Client: The target is 5-hydroxyisourate hydrolase, with this sequence: MAAPGSPLTTHVLNTAVGVPGSNMTVLLYQQDTSTAVWRLITTGVTNADGRCPGLISRELFTSGVYKLHFDTAAYWGSLGEDSFYPYVEIVFTISNPADHFHVPLLLSRFSYSTYRGS

The starting minibinder is: QHFRASTPAGIRRIIDRAMDIMRRALRSGRYDYVELEIRLTGPGRDFVLPSQIERGEPNPDRTLAIVRDIAYSQIRDGLDAVIDVTLVPRQ

In silico complex, binder last:
Amino acid sequence: MAAPGSPLTTHVLNTAVGVPGSNMTVLLYQQDTSTAVWRLITTGVTNADGRCPGLISRELFTSGVYKLHFDTAAYWGSLGEDSFYPYVEIVFTISNPADHFHVPLLLSRFSYSTYRGS
Amino acid sequence: QHFRASTPAGIRRIIDRAMDIMRRALRSGRYDYVELEIRLTGPGRDFVLPSQIERGEPNPDRTLAIVRDIAYSQIRDGLDAVIDVTLVPRQ
Repeated sequence: MAAPGSPLTTHVLNTAVGVPGSNMTVLLYQQDTSTAVWRLITTGVTNADGRCPGLISRELFTSGVYKLHFDTAAYWGSLGEDSFYPYVEIVFTISNPADHFHVPLLLSRFSYSTYRGS
Repeated sequence: QHFRASTPAGIRRIIDRAMDIMRRALRSGRYDYVELEIRLTGPGRDFVLPSQIERGEPNPDRTLAIVRDIAYSQIRDGLDAVIDVTLVPRQ
């Protein structure tokens, strides 16, 4: 079963060599508004295309503050390389959960970038 | 450094200037890292692209070209652009 219409998607691109960042552990959290504690929503692993389908369902995707955690050191370690970053986290706010959000990670051993796509 | 532009041609020019500043800084070896934030705003649009590149990045030209091309793809009439470049000296 495909995971069409997922409201939140990500994509890891290994910019050092221009390939997908496959087999990377990705964690999605939502912050509890009253306690500020991060609640784990999903644990996933990027596929051969560097994507992580089914990060969150429409039913669970509400307004609030979210965090994507990328286990980048383990990724580079599996390739026999070191990395400056032990992990990378992207924190973002969702105001209208009816929209679609694409939050990719562009990664090398010594750099990262993100942006909001749709 | 801080750049602003409000036309497609102006936005392209400040992106190019930011890329050149980043590339020169990375090639110099004098900075621990460089940061870039490109923000394009307008009616129904709020695009933000933050980047951080450490000293020792082995392929800075490729990394910067990817960032540039993403930012170029977002250029439209009616957008205001703000670009901030921060160069953090070595300790």

Consultant: Every structure and binding effect discussed here is a computer prediction, not a measurement.

Client: What does E54H do in the binder's third strand?

Consultant: E54 lies against target F84, Y85 and F110, hydrogen-bonds to Y85 and pairs with the F110 backbone. The change is predicted to stabilize the complex, so this mutant becomes the parent, the design that later changes build on. H54 keeps the F84 and F110 contacts, while binder Q52 takes over at Y85. A polar ring may suit this aromatic patch better than a carboxylate.

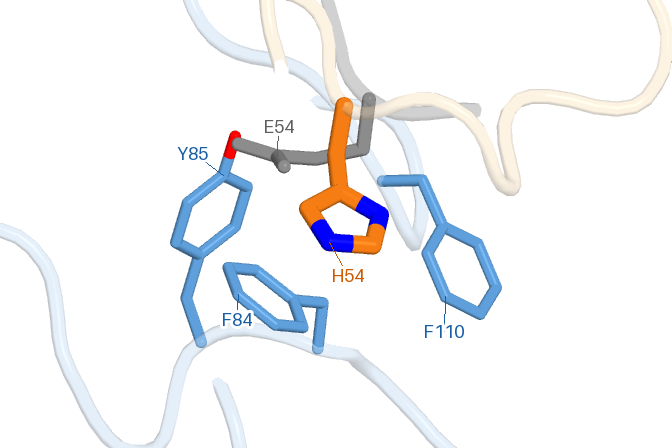
E54H beside target F84, Y85 and F110, with the old side chain gray, the new one orange and target residues blue. Dashes in these pictures mark polar contacts in a single prediction; the discussion ignores those that don't recur across predictions.

Client: What about Q52E, along the same strand?

Consultant: Q52 touches target Y85 and Y112, hydrogen-bonding to the former and pairing backbones with the latter. The calculation strongly disfavors this mutant. It yields no reliable bound structure, so contacts cannot explain why.

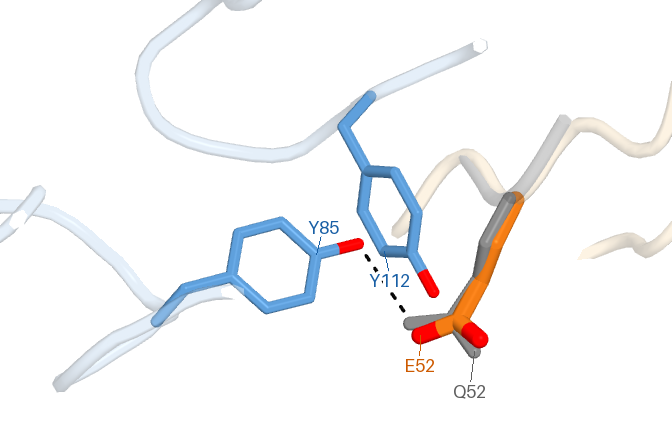
Q52E with target Y85 and Y112.

Client: And E57Y, in the binder loop after that strand?

Consultant: E57 hydrogen-bonds to target S108. Tyrosine is predicted to destabilize the complex greatly, and the binder cannot be placed with confidence. The bulky ring may be unable to reproduce the carboxylate's bond to the serine hydroxyl.

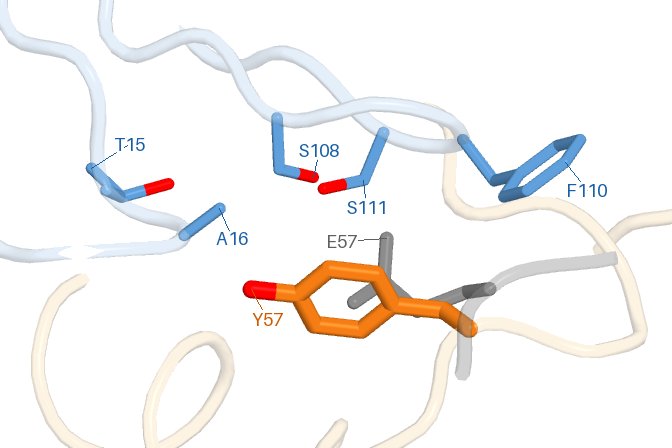
E57Y with target T15, A16, S108, F110 and S111.

Client: How does E57V fare?

Consultant: It replaces the same partner of target S108, and is also heavily disfavored, with no dependable binding arrangement. Since both a small and a large replacement fare badly, losing glutamate's polar contact is a likelier cause than crowding alone.

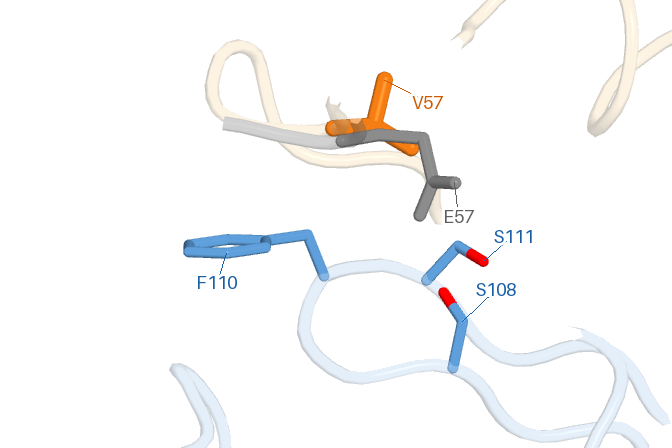
E57V near target S108, F110 and S111.

Client: Suppose Q52E comes together with P58E.

Consultant: Q52 contacts target Y85 and Y112, while P58, in the binder loop, only grazes target R109 and F110. The pair is favored by the calculation and becomes the parent. E52 keeps glutamine's contacts, and E58 forms a salt bridge with R109. Because Q52E alone is disfavored, P58E makes the difference, probably through that charge pairing. Whether E52 helps alongside it is unknown.

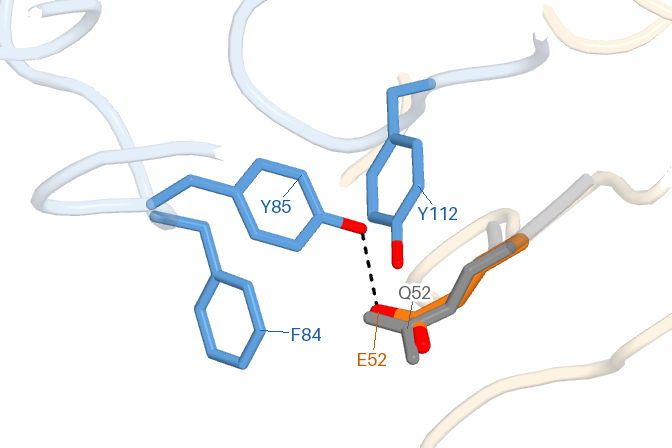
Q52E among target F84, Y85 and Y112.

Client: What happens with T63Q, in the binder's second helix?

Consultant: T63 makes only glancing contact with target S111. Glutamine is predicted to stabilize the complex and is carried forward. Q63 hydrogen-bonds to both the side chain and backbone of target T15, suggesting that its extra length spans a gap threonine cannot. Elsewhere, binder D46 gains a backbone bond to target S118.

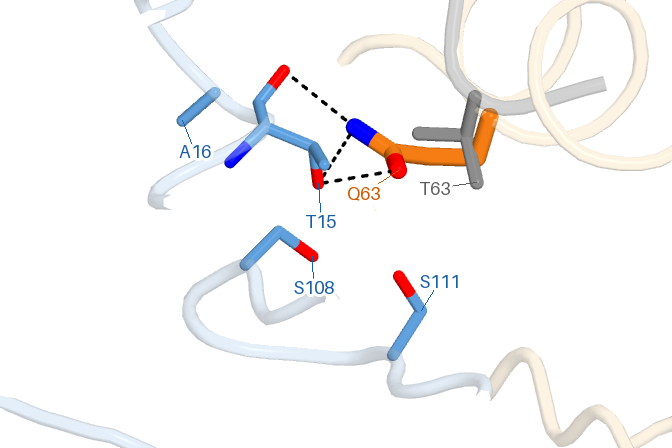
T63Q with target T15, A16, S108 and S111.

Client: And Q63D at that position?

Consultant: Q63 supplies those hydrogen bonds to target T15. The calculation disfavors aspartate by a wide margin and finds no convincing placement for the binder. Aspartate is shorter and lacks the amide's hydrogen-bond donor, so it probably cannot keep that arrangement, and its charge may add a penalty.

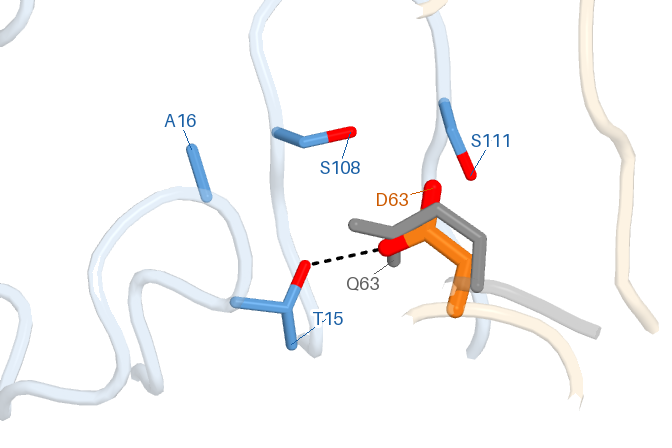
Q63D near target T15, A16, S108 and S111.

Client: What about D46L with E57L?

Consultant: D46, in the binder's third strand, pairs backbones with target S118, and E57 now hydrogen-bonds to target S108 and S111. Together the changes are predicted to destabilize the complex severely, leaving its structure uncertain. Neither is isolated here, though the other replacements of E57 make losing its carboxylate a plausible cause.

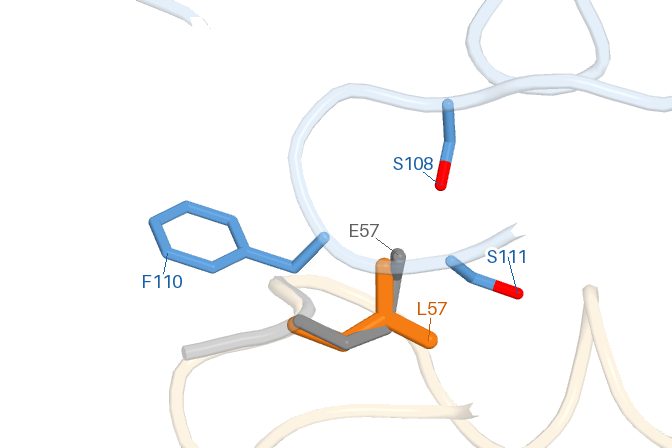
E57L beside target S108, F110 and S111.

Client: How does Q74H, in the second helix, compare with the parent?

Consultant: Q74 has no consistent contact with the target. Predicted stability is essentially unchanged, so the parent stays. H74 just brushes target Y115, presumably too lightly to matter.

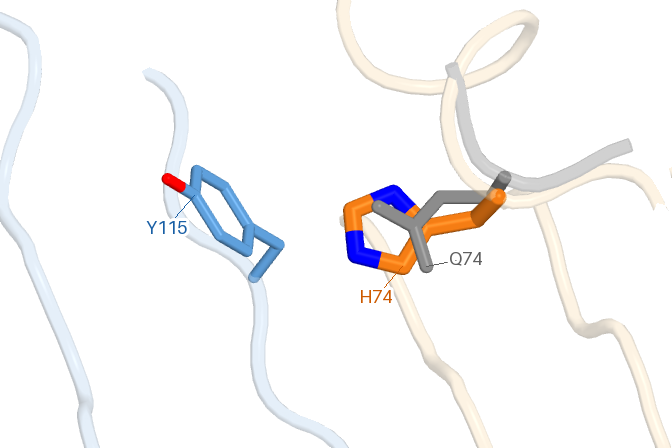
Q74H with target Y115.

Client: Back on the strand, what does H54L do?

Consultant: H54 rests against target F84 and F110 and pairs with the F110 backbone. Leucine is strongly disfavored. It keeps those contacts and adds target Y85, although binder D46 loses its bond to target S118. The contacts do not account well for so large an effect, but hydrophobicity alone seems insufficient at this aromatic patch.

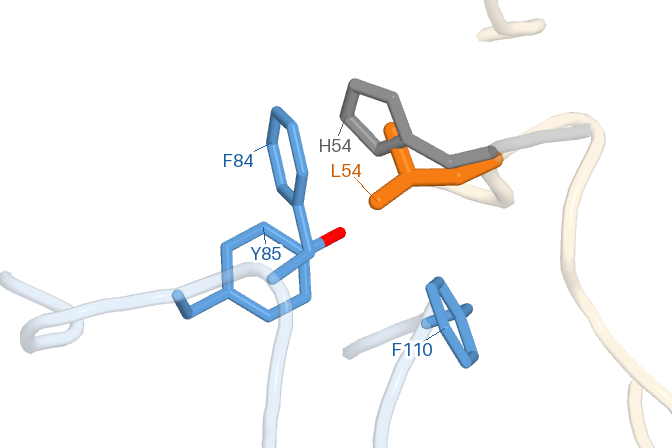
H54L against target F84, Y85 and F110.

Client: And H54N combined with Q63T?

Consultant: H54 sits against target F84 and F110, and Q63 bonds to target T15. This mutant is predicted to destabilize the complex greatly. N54 keeps histidine's contacts and adds hydrogen bonds to target Y85 and the F110 backbone, but T63 only skims target T15 and S111. The binder shifts, and its D46, V48 and R62 lose contacts with target S118, R116 and T15, respectively. Undoing T63Q probably contributes, though the two effects cannot be separated.

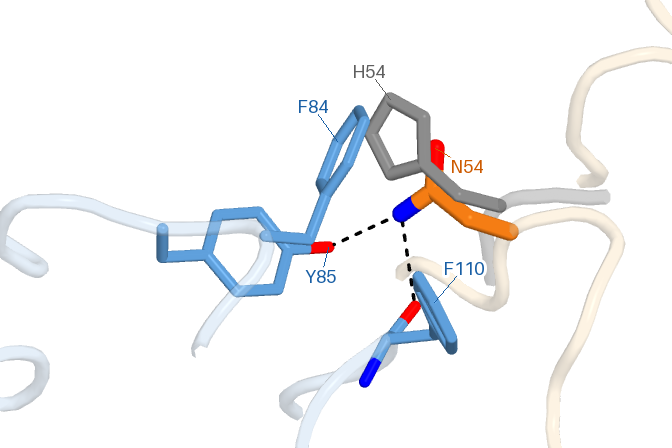
H54N with target F84, Y85 and F110.

Client: What about P50Q, in the third strand?

Consultant: P50 leans on target T114 and shares a backbone hydrogen bond with it. The calculation favors glutamine, making this mutant the parent. Q50 gives up the close packing but keeps the backbone bond and adds a hydrogen bond to target R116, while binder D46 loses its bond to target S118. The gain may come from reaching R116, or from removing proline, which generally fits strands poorly.

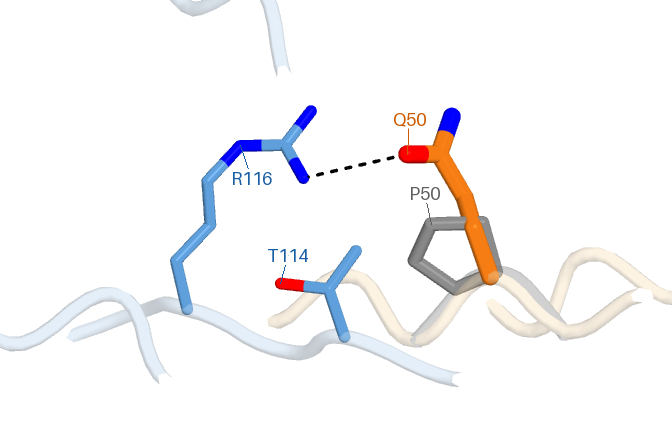
P50Q beside target T114 and R116.

Client: What if Q50E follows?

Consultant: Q50 bonds to target R116 and the T114 backbone. The calculation is indifferent to this change, and glutamine stays. E50 retains the backbone bond and forms a salt bridge with R116. The cost of stripping water from the charges may offset their attraction.

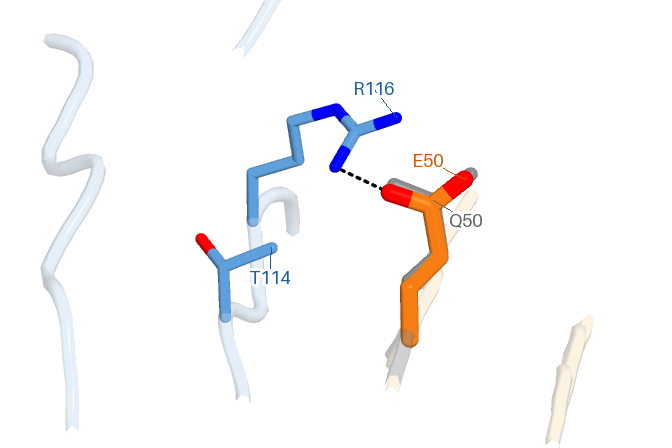
Q50E with target T114 and R116.

Client: How about E58D in the loop?

Consultant: E58 makes the salt bridge to target R109. The mutant is predicted to be about as stable a complex as the parent and is not adopted. D58 preserves the bridge, suggesting that charge matters more than length here.

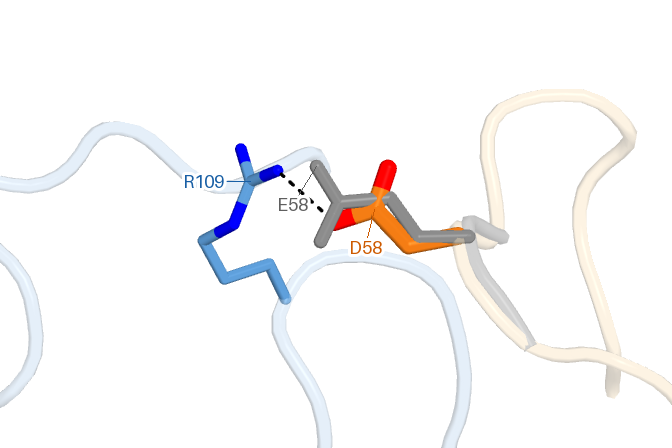
E58D next to target R109.

Client: And R62K, in the second helix?

Consultant: R62 hydrogen-bonds to the backbone of target T15. Lysine is neither favored nor disfavored, so arginine remains. K62 reaches the backbones of target T15 and A16, and either flexible donor seems able to serve these carbonyls.

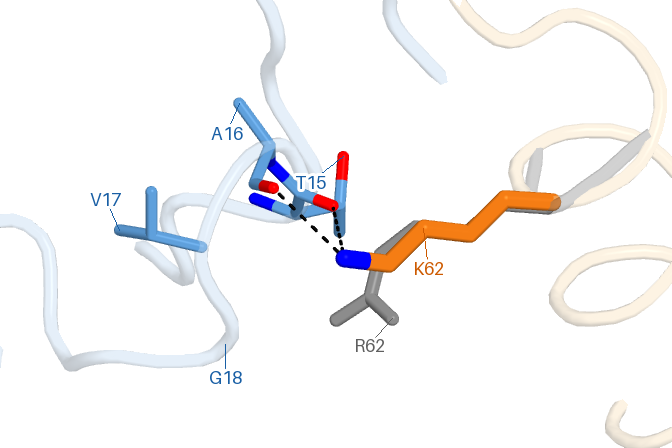
R62K with target T15, A16, V17 and G18.

Client: What does V48Y do in the third strand?

Consultant: V48 lies alongside target R116 and pairs with its backbone. Computed stability hardly moves, and the parent is retained. Y48 makes the same contacts, so the larger ring apparently finds nothing more to grip.

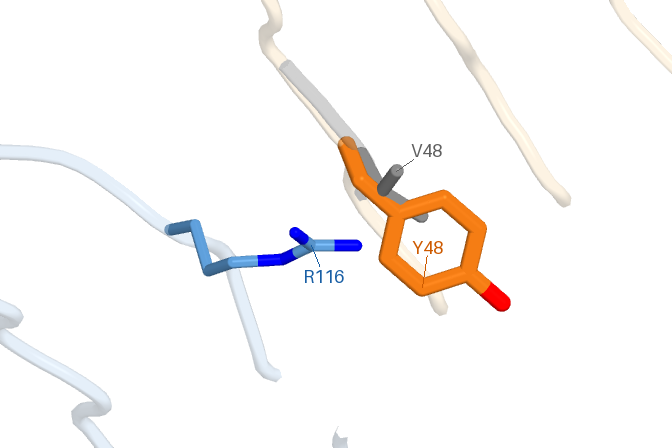
V48Y beside target R116.

Client: How does R62Q fare?

Consultant: It replaces the arginine bonded to the target's T15 backbone. The predicted effect is neutral, and R62 stays. Q62 makes only faint contact with target T15 and A16, which suggests that the bond from this position contributes little.

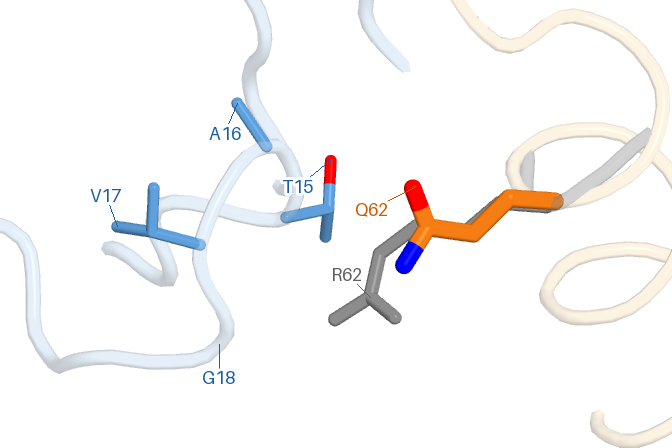
R62Q near target T15, A16, V17 and G18.

Client: Which design comes out best overall?

Consultant: The one carrying P50Q, Q52E, E54H, P58E and T63Q, which the calculation strongly favors over the start, with a confidently predicted interface. Its sequence is: QHFRASTPAGIRRIIDRAMDIMRRALRSGRYDYVELEIRLTGPGRDFVLQSEIHRGEENPDRQLAIVRDIAYSQIRDGLDAVIDVTLVPRQ

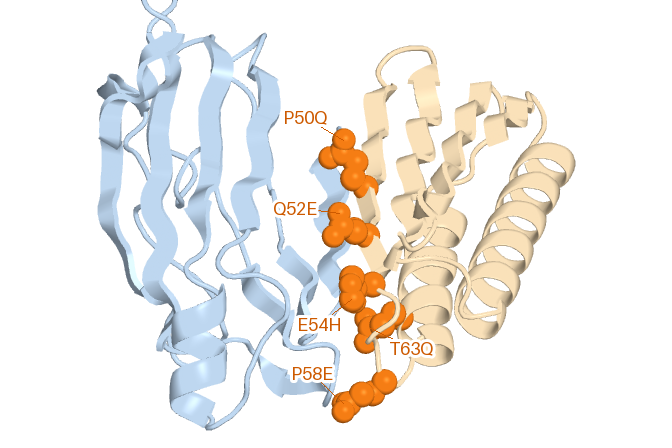
The whole final complex, with the target pale blue, the binder pale orange and side chains that differ from the start as orange spheres.

Client: So what does this target want from a binder?

Consultant: The predictions favor a binder strand laid along the target's own, with binder positions 48, 50, 52 and 54 making backbone bonds to target R116, T114, Y112 and F110. Binder F47, L49 and I70 surround target Y115 with hydrophobic side chains, while binder S51, I53 and I66 meet target S113, S111 and T15, though no mutant probes these positions.

On the strand, the calculation prefers histidine at 54 against the aromatic patch, and glutamine or glutamate at 50 toward target R116. In the loop, it favors glutamate at 57 for target S108 and S111, and either acidic residue at 58 for target R109. On the helix, it favors glutamine at 63, reaching target T15. Binder positions 48, 62 and 74 tolerate the changes tried without predicted benefit.

The predictions argue against aromatic or aliphatic replacements for binder E57, leucine at 54, aspartate at 63, H54N paired with Q63T, and Q52E without P58E. An added contact does not by itself mean greater predicted stability, so each change needs judging against the whole interface.